Reading a Nanobody Interface on a Flavobacterium Lipocalin-like Protein

How does a small binder hold a surface that is strongly acidic in one place and greasy in another? Positive side chains suit the first and would be stranded on the second. That is the problem posed by this site on a lipocalin-like domain-containing protein from Flavobacterium. The binder is a nanobody, whose three variable loops (CDR1, CDR2 and CDR3) sit on a conserved framework.

Target: MKKQILTLGAAALLLASCSSDDNGSSSIDQSLLHKKWYYVSYEVGGQNFPYDDHEACGKDYIELKADGTVRDVDVSDCEEVVDQYNYTVDGNTITLSLAGVTRTGKVLKLTGNTLQVEATFDFDGDGTAEVVKENYTSIQ
Starting nanobody: DVQLQASGGGSVQAGGSLRLSCVASQNVSGFEYIGWYRQVPGSQRERVALILAGNIEYAGSVEGRFTISRDNAKNSIYLQMNNLKPEDSAVYYCRALQIRWYWGQGTQVTVSS

In silico complex, binder last:
């Protein structure tokens, strides 16, 4: 039973459910978003799971750019493989889009070096959505 | 853990066709993202075809010639490559997302003039 924990990492390529929770319109400082965000960990069901897919030669990250694009960078065989998405921000909600599919996440924390985003998606592929918190750092 | 087994590469003359297959060790109906990538030695790996939540996108260089598909009953992902050109010569990789990213090992495609 315990050995299944290693497979619970959530991918940064995210696209699913919309959130329309209008419970307060806190806005974020979007200029703090515009940097590389390295994957750190995921929280599901009150448990924290370290991101375990970094290679010794380089870390995986997302980079949100001021022009509204995201670079999702997977270091594979010591080479960067880049996928590009689009994003927008409304209040504390980030919306990603790719190939006509959109997905939202709510920014829970944003500092100069910390980003935490909460999203709901089918984490384990069983048709039931779970709440997932994704933790990132700008420090390599 | 999910394993992806890619196959179907080979040599073909320009104008010919190949079909790449990628067999998953788990049910592919749960994959949110399914893609095919290619890499020429010394170049960056590039995505050529994508299924994302049922929507399909192609790189401009292959649109109209390549077709990505999924067969859930066979746990398989396909890339049908028609009207092949020498510039399509590359190592082709399948990729999928469920709870994490998975890559297949590469399969070589060589197109001679």
């Amino acid at each position: 039973m315990k050995k299944q924990i290693l497979t619970l990492g959530a991918a940064a390529l995210l696209l699913a459910s919309c959130s329309s929770d209008d419970n307060g319109s806190s806005s974020i400082d979007q200029s703090l978003l515009h940097k590389k965000w390295y994957y750190v960990s995921y929280e599901v069901g009150g448990q924290n799971f370290p991101y375990d897919d970094h290679e010794a030669c380089g870390k995986d990250y997302i980079e949100l750019k001021a022009d509204g694009t995201v670079r999702d960078v997977d270091v594979s065989d010591c080479e960067e493989v880049v996928d590009q998405y689009n994003y927008t921000v409304d209040g504390n909600t980030i919306t990603l889009s790719l190939a006509g599919v959109t997905r939202t996440g709510k920014v829970l924390k944003l500092t100069g070096n910390t980003l935490q985003v909460e999203a709901t998606f089918d984490f384990d592929g069983d048709g039931t959505a779970e709440v997932v918190k994704e933790n990132y750092t700008s420090i390599q | 853990d999910v394993q992806l087994q890619a196959s179907g590469g080979g040599s073909v003359q320009a104008g010919g066709s190949l079909r790449l297959s990628c067999v998953a060790s788990q049910n592919v109906s749960g994959f949110e993202y399914i893609g095919w990538y290619r890499q020429v030695p010394g170049s960056q790996r590039e995505r050529v075809a994508l299924i994302l939540a049922g929507n399909i996108e192609y790189a401009g260089s292959v649109e109209g010639r390549f077709t990505i598909s999924r067969d859930n009953a066979k746990n398989s992902i396909y890339l049908q490559m028609n009207n092949l050109k020498p510039e399509d010569s590359a190592v082709y990789y399948c990729r999928a997302l469920q709870i994490r990213w998975y890559w297949g090992q590469g399969t070589q495609v060589t197109v001679s003039s």

Residues are numbered sequentially along each chain as shown. The target's strands offer acids such as Asp74, Glu79, Asp83 and, in a nearby loop, Asp77. Close by lie Leu98, Ala99 and Val101, and a flexible-looking stretch runs from Thr7 to Leu13. Every structure and every binding outcome here is computed; none has been measured. Each variant is compared with the parent, meaning the best design so far, and replaces it only if it is predicted to bind better.

1. Problem: What's the likely effect of G30R/I99V, one mutation in CDR1 and one in CDR3? Solution: Likely a gain in predicted binding, so this variant becomes the parent. Gly30 has no lasting contact, whereas Arg30 hydrogen-bonds to the backbone of the target's Gly125. Val99 keeps Ile99's packing on Phe123 and adds Asp124. The added polar contact may help, but the two mutations arrive together and cannot be credited separately.

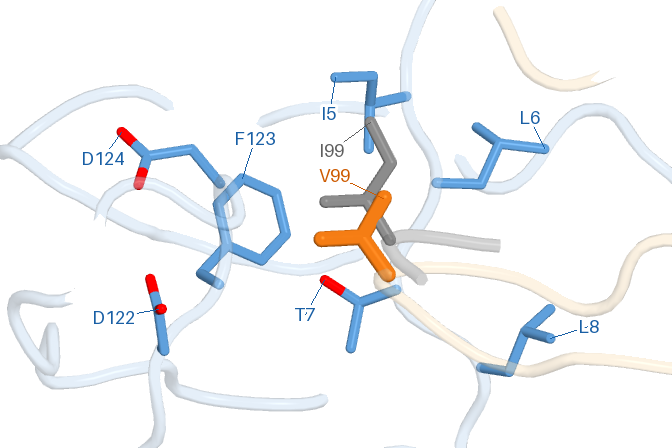
Close-up of I99V near target residues Phe123 and Asp124, with the old side chain gray, the new one orange and the target's residues blue. In every panel, a dashed line is a polar contact in that particular model; the text goes by what most predictions agree on, which may be fewer bonds.

2. Problem: Weaker or stronger: the binder with R95H, in CDR3? Solution: Much weaker, by prediction, and the parent stays. Arg95 forms salt bridges with the target's Asp74 and Asp83. With His95, the model finds no placement it can trust. Histidine is shorter and mostly uncharged at neutral pH, so it is probably a poor partner for two acids.

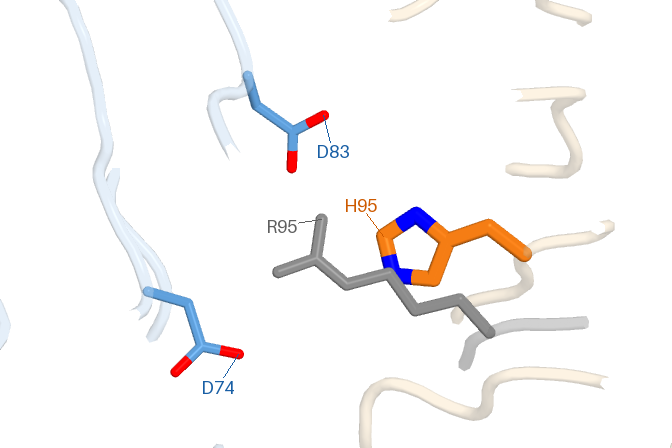
Close-up of R95H beside target residues Asp74 and Asp83.

3. Problem: With respect to the target, would you kindly let me know whether the L97I variant, changed in CDR3, is predicted to improve on the parent? Solution: No, it is a step backward, and the parent is kept. Leu97 packs on the target's Ala11 and Leu15; Ile97 packs on Leu14 instead. Nearby, the binder's Asn55 trades Val101 for Ala99, and its Trp101 loses Ala11. Both side chains are equally greasy, so the difference is probably one of shape.

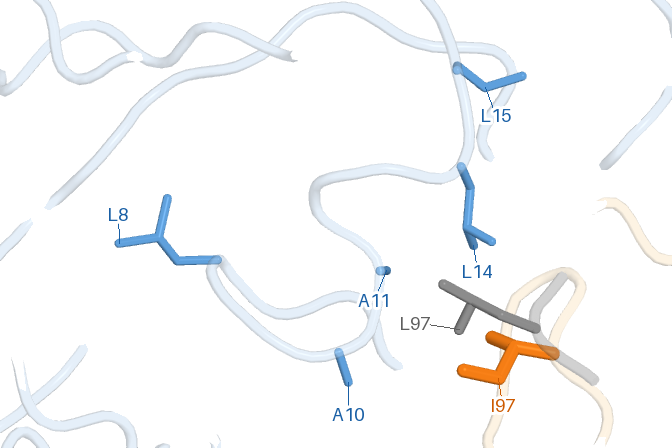
Close-up of L97I among target residues Ala11, Leu14 and Leu15.

4. Problem: Is the Q98R variant, altered one position further along CDR3, going to bind the target worse? Solution: No, about equally, according to the prediction; the parent remains. Gln98 only grazes the target's Leu15, and Arg98 does the same. A side chain with so little contact probably has little to lose, even when it gains a charge.

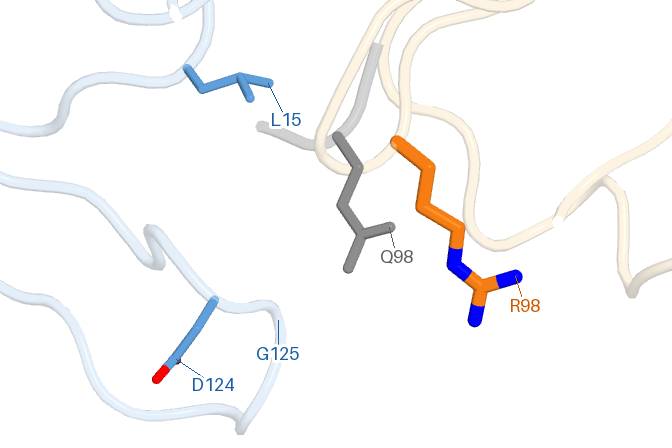
Close-up of Q98R near target residues Leu15, Asp124 and Gly125.

5. Problem: Compare the L52E variant, mutated in CDR2, with the parent: which binds the target more tightly? Solution: The parent does, by a large predicted margin, and it stays. Leu52 packs on the target's Leu98 and Val101. Once glutamate replaces it, no reliable pose emerges. A negative charge is likely costly against such a greasy surface.

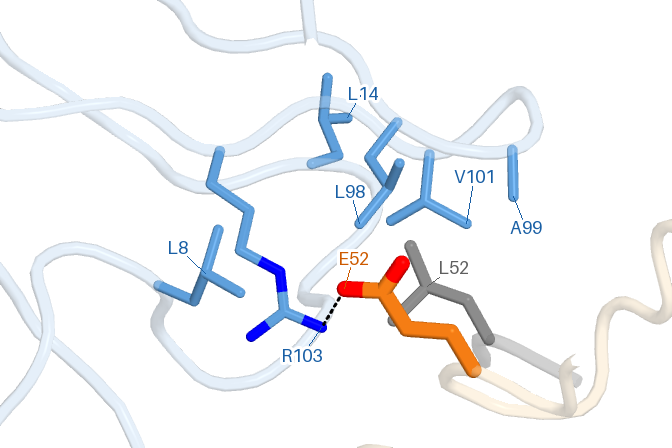
Close-up of L52E near target residues Leu98, Ala99 and Val101.

6. Problem: What's the likely effect of N55M/Q98W, which pairs a CDR2 mutation with one in CDR3? Solution: Likely a loss in binding, so the parent is retained. Asn55 hydrogen-bonds to the backbone of the target's Ala99 and packs on Val101; Met55 keeps only the packing. Trp98 gives up Gln98's faint touch on Leu15. The binder's Tyr33 gains a hydrogen bond to Asp83, and its Arg45 a salt bridge with Asp77, yet the prediction still falls. Losing the Ala99 bond may matter, though the pair does not isolate it.

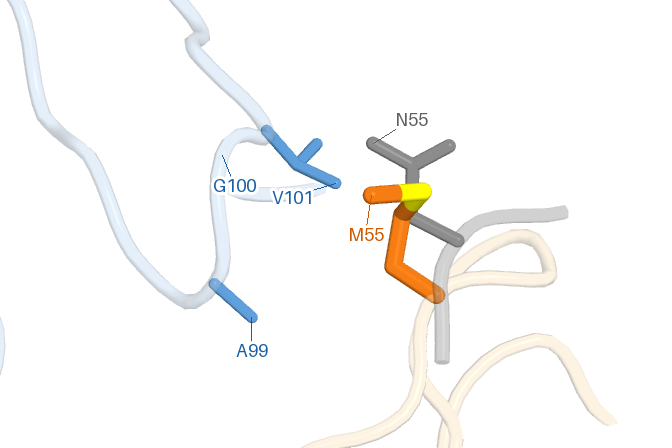
Close-up of N55M near target residues Ala99, Gly100 and Val101.

7. Problem: Weaker or stronger: the binder with W101S, in CDR3? Solution: Much stronger, by prediction, and this variant becomes the new parent. Trp101 packs on the target's Ala11, while Ser101 only brushes Asp53 and Asp74. The whole pose shifts: the binder's Arg45 pairs with Asp77, Leu97 packs on Ala10 and Val99 reaches Tyr42, although Arg95 loses its bridge to Asp74. Removing a bulky ring may let the surroundings settle better, but the contacts alone do not fully explain so large a gain.

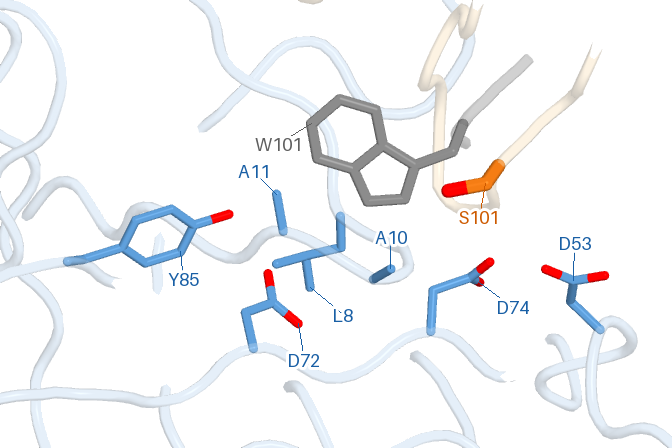
Close-up of W101S near target residues Ala11, Asp53 and Asp74.

8. Problem: With respect to the target, would you kindly let me know whether the E57I variant, changed in CDR2, is predicted to be an improvement on the parent? Solution: No, it is a step backward, and the parent holds its place. Glu57 packs on the target's Ala99; Ile57 packs there and on Leu98 too. Meanwhile the binder's Leu50 and Leu52 lose Leu98, and Asn55 loses its hydrogen bond to Ala99's backbone. The new greasy side chain perhaps competes with neighbors already using that patch.

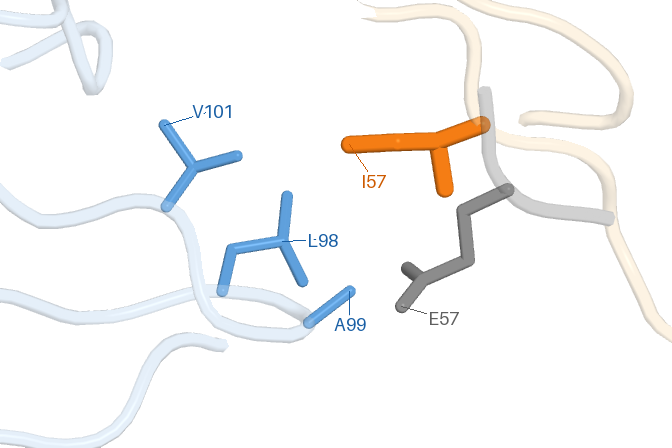
Close-up of E57I near target residues Leu98, Ala99 and Val101.

9. Problem: Is the L50R variant, mutated in CDR2, going to bind the target worse? Solution: Yes, far worse in the prediction, and the parent stays. Leu50 packs on the target's Leu98, whereas Arg50 makes only slight contact with Leu98 and Asp83. The binder's Arg30, Tyr33 and Ala53 pick up contacts with Asp124, Asp83 and Val101, but Tyr37 loses its packing and hydrogen bond at Asp83, and Arg45 loses Val81. Charge probably suits this greasy spot poorly, even with an acid nearby.

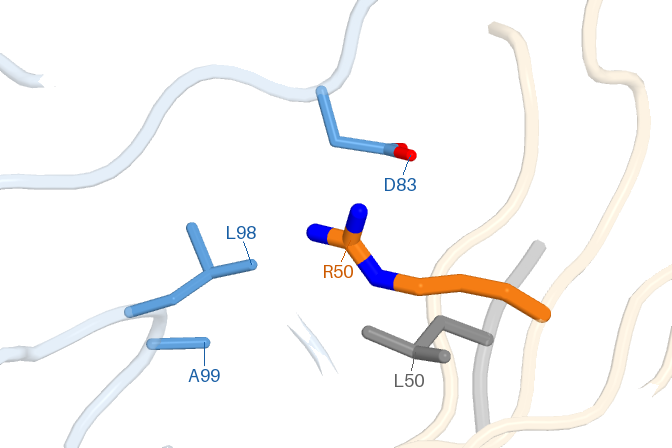
Close-up of L50R near target residues Asp83, Leu98 and Ala99.

10. Problem: Compare the A53D/Q98R variant, with mutations in CDR2 and CDR3, with the parent: which binds the target more tightly? Solution: Neither; they look equivalent in the prediction, and the parent is kept. Ala53 grazes the target's Val101, while the binder's new Asp53 packs there and forms a salt bridge with Arg103. Gln98, which in this parent hydrogen-bonds to Asp122's backbone, becomes Arg98 packing on Gly125. Arg30 also gains a hydrogen bond to Gly125's backbone. Gains and losses may cancel, but the contacts do not settle why.

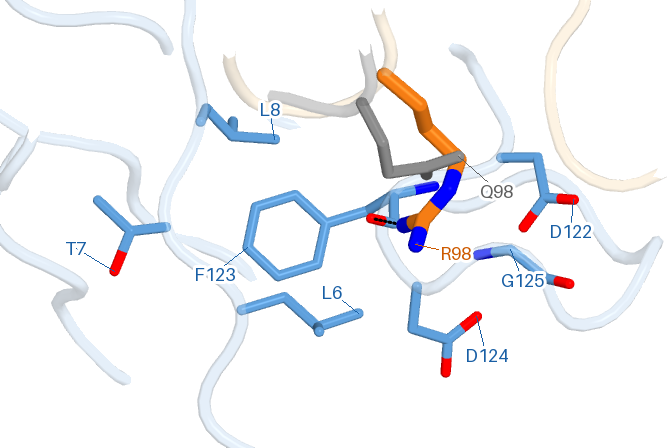
Close-up of Q98R near target residues Asp122, Phe123 and Gly125.

11. Problem: What's the likely effect of V28I/Q98R, in CDR1 and CDR3? Solution: Likely no real change, so the parent continues. Neither Val28 nor Ile28 holds a steady contact with the target. Arg98 replaces Gln98's hydrogen bond to Asp122's backbone with one to Phe123's backbone, and it packs on Thr7. The binder's Arg30 now packs on Gly125. One polar contact has been exchanged for another, which plausibly explains the even result.

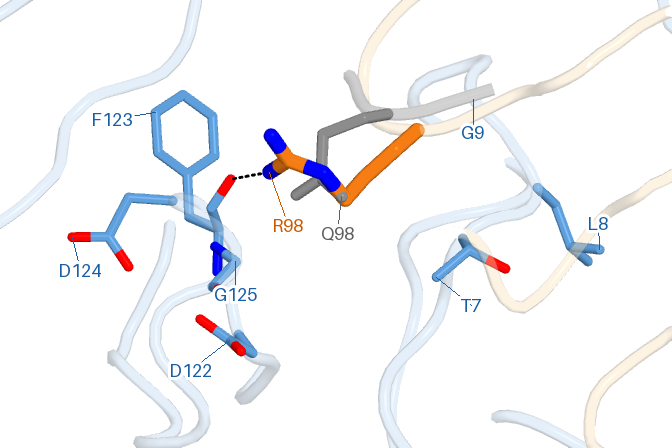
Close-up of Q98R near target residues Thr7, Asp122 and Phe123.

12. Problem: Weaker or stronger: the binder with R30Q, in CDR1? Solution: Neither, by prediction, and the parent does not change. Arg30 lightly touches the target's Gly125, and so does Gln30. The charge appears to contribute little here, presumably because the contact is so slight.

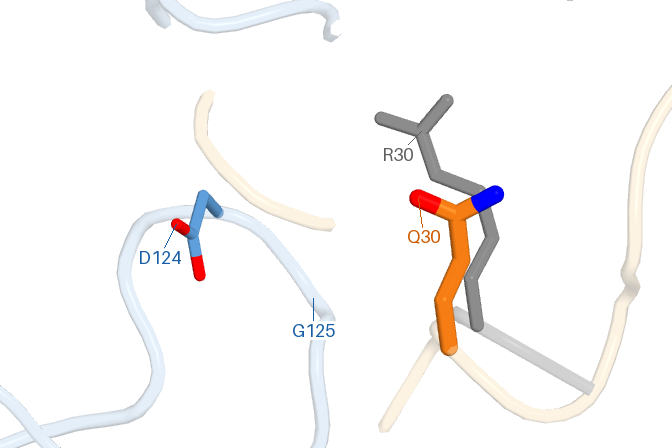
Close-up of R30Q near target residues Asp124 and Gly125.

13. Problem: With respect to the target, would you kindly let me know whether the N55Y/S101Y variant, changed in CDR2 and CDR3, is predicted to beat the parent? Solution: No, it is a step backward, and the parent is kept. Tyr55 packs on the target's Ala99 and Val101 but lacks Asn55's hydrogen bond to Ala99's backbone. Tyr101 replaces Ser101's light touches with a hydrogen bond to Asp72 and packing on Asp74, and the binder's Arg95 regains its salt bridge with Asp74. Added bulk may be the cost, but the pair leaves the culprit unresolved.

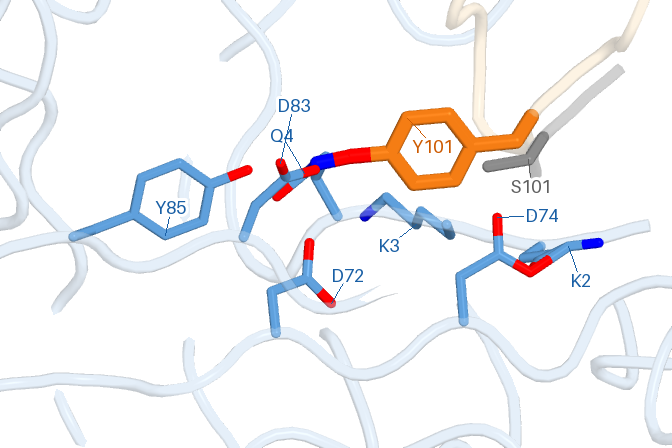
Close-up of S101Y near target residues Asp72 and Asp74.

14. Problem: Is the R30K variant, again altered in CDR1, going to bind the target worse? Solution: No, about equally, in the prediction, and the parent stays. Lys30 packs on the target's Gly125, where Arg30 only skims it, while the binder's Leu97 loses Ala10. Keeping the positive charge makes this a mild exchange, so a small effect is unsurprising.

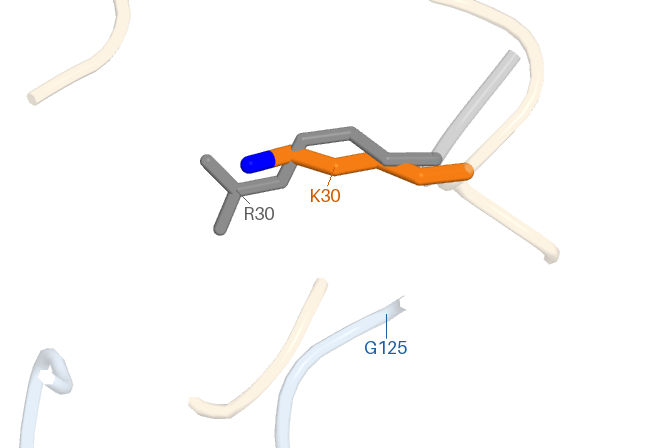
Close-up of R30K near target residue Gly125.

15. Problem: Compare the L50D/L52G variant, with both mutations in CDR2, with the parent: which binds the target more tightly? Solution: The parent does, by a wide predicted margin, and it remains. Leu50 packs on the target's Leu98, and Leu52 on Leu13, Leu98, Ala99 and Val101. The variant yields no dependable pose. It swaps two greasy side chains for a charge and a bare glycine, which likely strips the patch of its cover, though the shares cannot be separated.

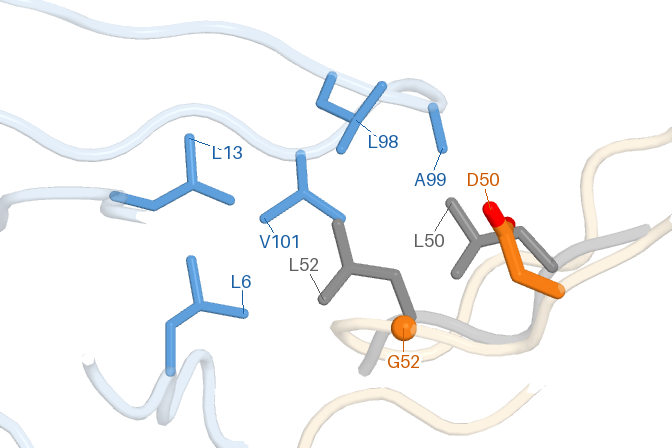
Close-up of L50D and L52G, with the variant laid onto the earlier design's pose, near target residues Leu13, Leu98 and Val101.

16. Problem: What's the likely effect of R95Y/Q98L, both in CDR3? Solution: Likely a large loss in binding, so the parent is retained. Arg95's salt bridge with the target's Asp83 vanishes, and Tyr95 holds nothing steadily. Leu98 merely skims Ile5 and Leu14 in place of Gln98's hydrogen bond to Asp122's backbone. The pose moves: the binder's Tyr33 and Gln44 find new partners, but Arg45 loses Asp77, Asn55 loses Val101 and Leu97 loses Ala10. Losing a positive charge among acids is a plausible cause, not an isolated one.

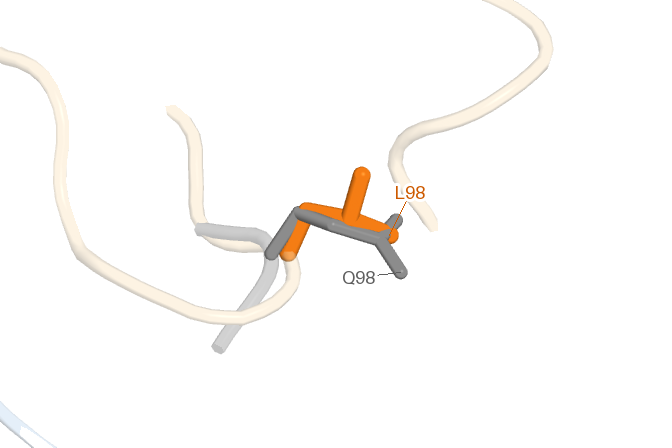
Close-up of Q98L, with the old binder laid onto the new pose and no target residue close enough to be drawn.

17. Problem: Weaker or stronger: the binder with L97G/V99L, both in CDR3? Solution: Weaker, by prediction, and the parent stands. Leu97 packs on the target's Ala10, while Gly97 holds nothing. Val99 shares a backbone-to-backbone hydrogen bond with Gly9 and packs on Tyr42 and Phe123; Leu99 packs on Gln4, Leu6, Phe121 and Phe123 instead. Glycine has no side chain to pack, which may hurt, but the two mutations are not tested apart.

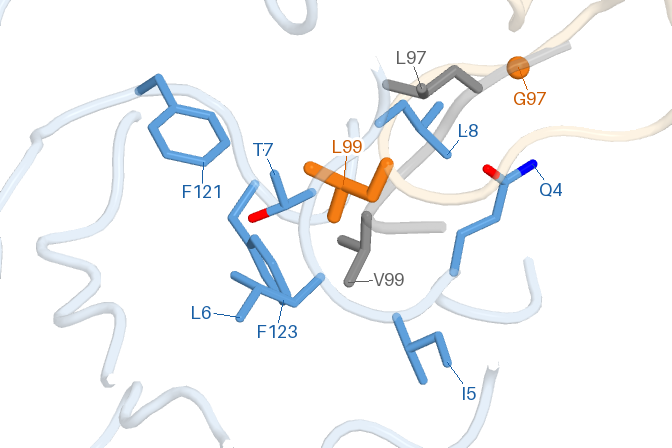
Close-up of L97G and V99L near target residues Gln4, Leu6, Phe121 and Phe123.

The best design overall is therefore the W101S variant, which carries G30R/I99V/W101S relative to the starting nanobody and is predicted to bind far better than it.

Final nanobody: DVQLQASGGGSVQAGGSLRLSCVASQNVSRFEYIGWYRQVPGSQRERVALILAGNIEYAGSVEGRFTISRDNAKNSIYLQMNNLKPEDSAVYYCRALQVRSYWGQGTQVTVSS

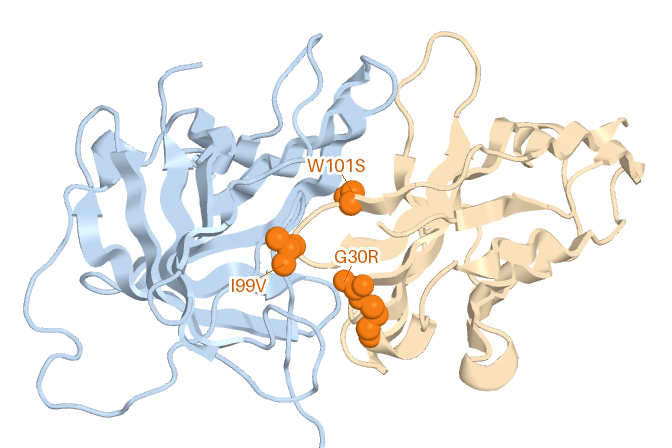
The whole final complex, with the target pale blue, the binder pale orange and the side chains that differ from the start shown as orange spheres.

What does this target want from a binder? The predictions favor greasy side chains at binder positions 50 and 52, where leucines cover the target's Leu98 and its neighbors; charge there is predicted to be very costly. They favor arginine at 95, facing Asp83: histidine alone fares far worse, and so does tyrosine paired with Q98L. The framework's Arg45 and Arg47 also meet acids, Asp77 and Asp83, but neither is mutated here.

Leucine looks best at 97, since isoleucine alone is worse and glycine loses within a pair. Asparagine at 55 offers both a hydrogen bond and packing; its replacements lose, though always alongside another mutation. Glutamate at 57 is preferred to isoleucine. At 101, small serine is strongly favored over tryptophan, and tyrosine appears only in a losing pair. Valine at 99 sits well in the final design, but its own share is never isolated.

Positions 30 and 98 are more forgiving. Arginine, glutamine and lysine look equivalent at 30, as do glutamine and arginine at 98. The main things to avoid are charge on the greasy patch, loss of the positive charge at 95 and needless bulk at 101.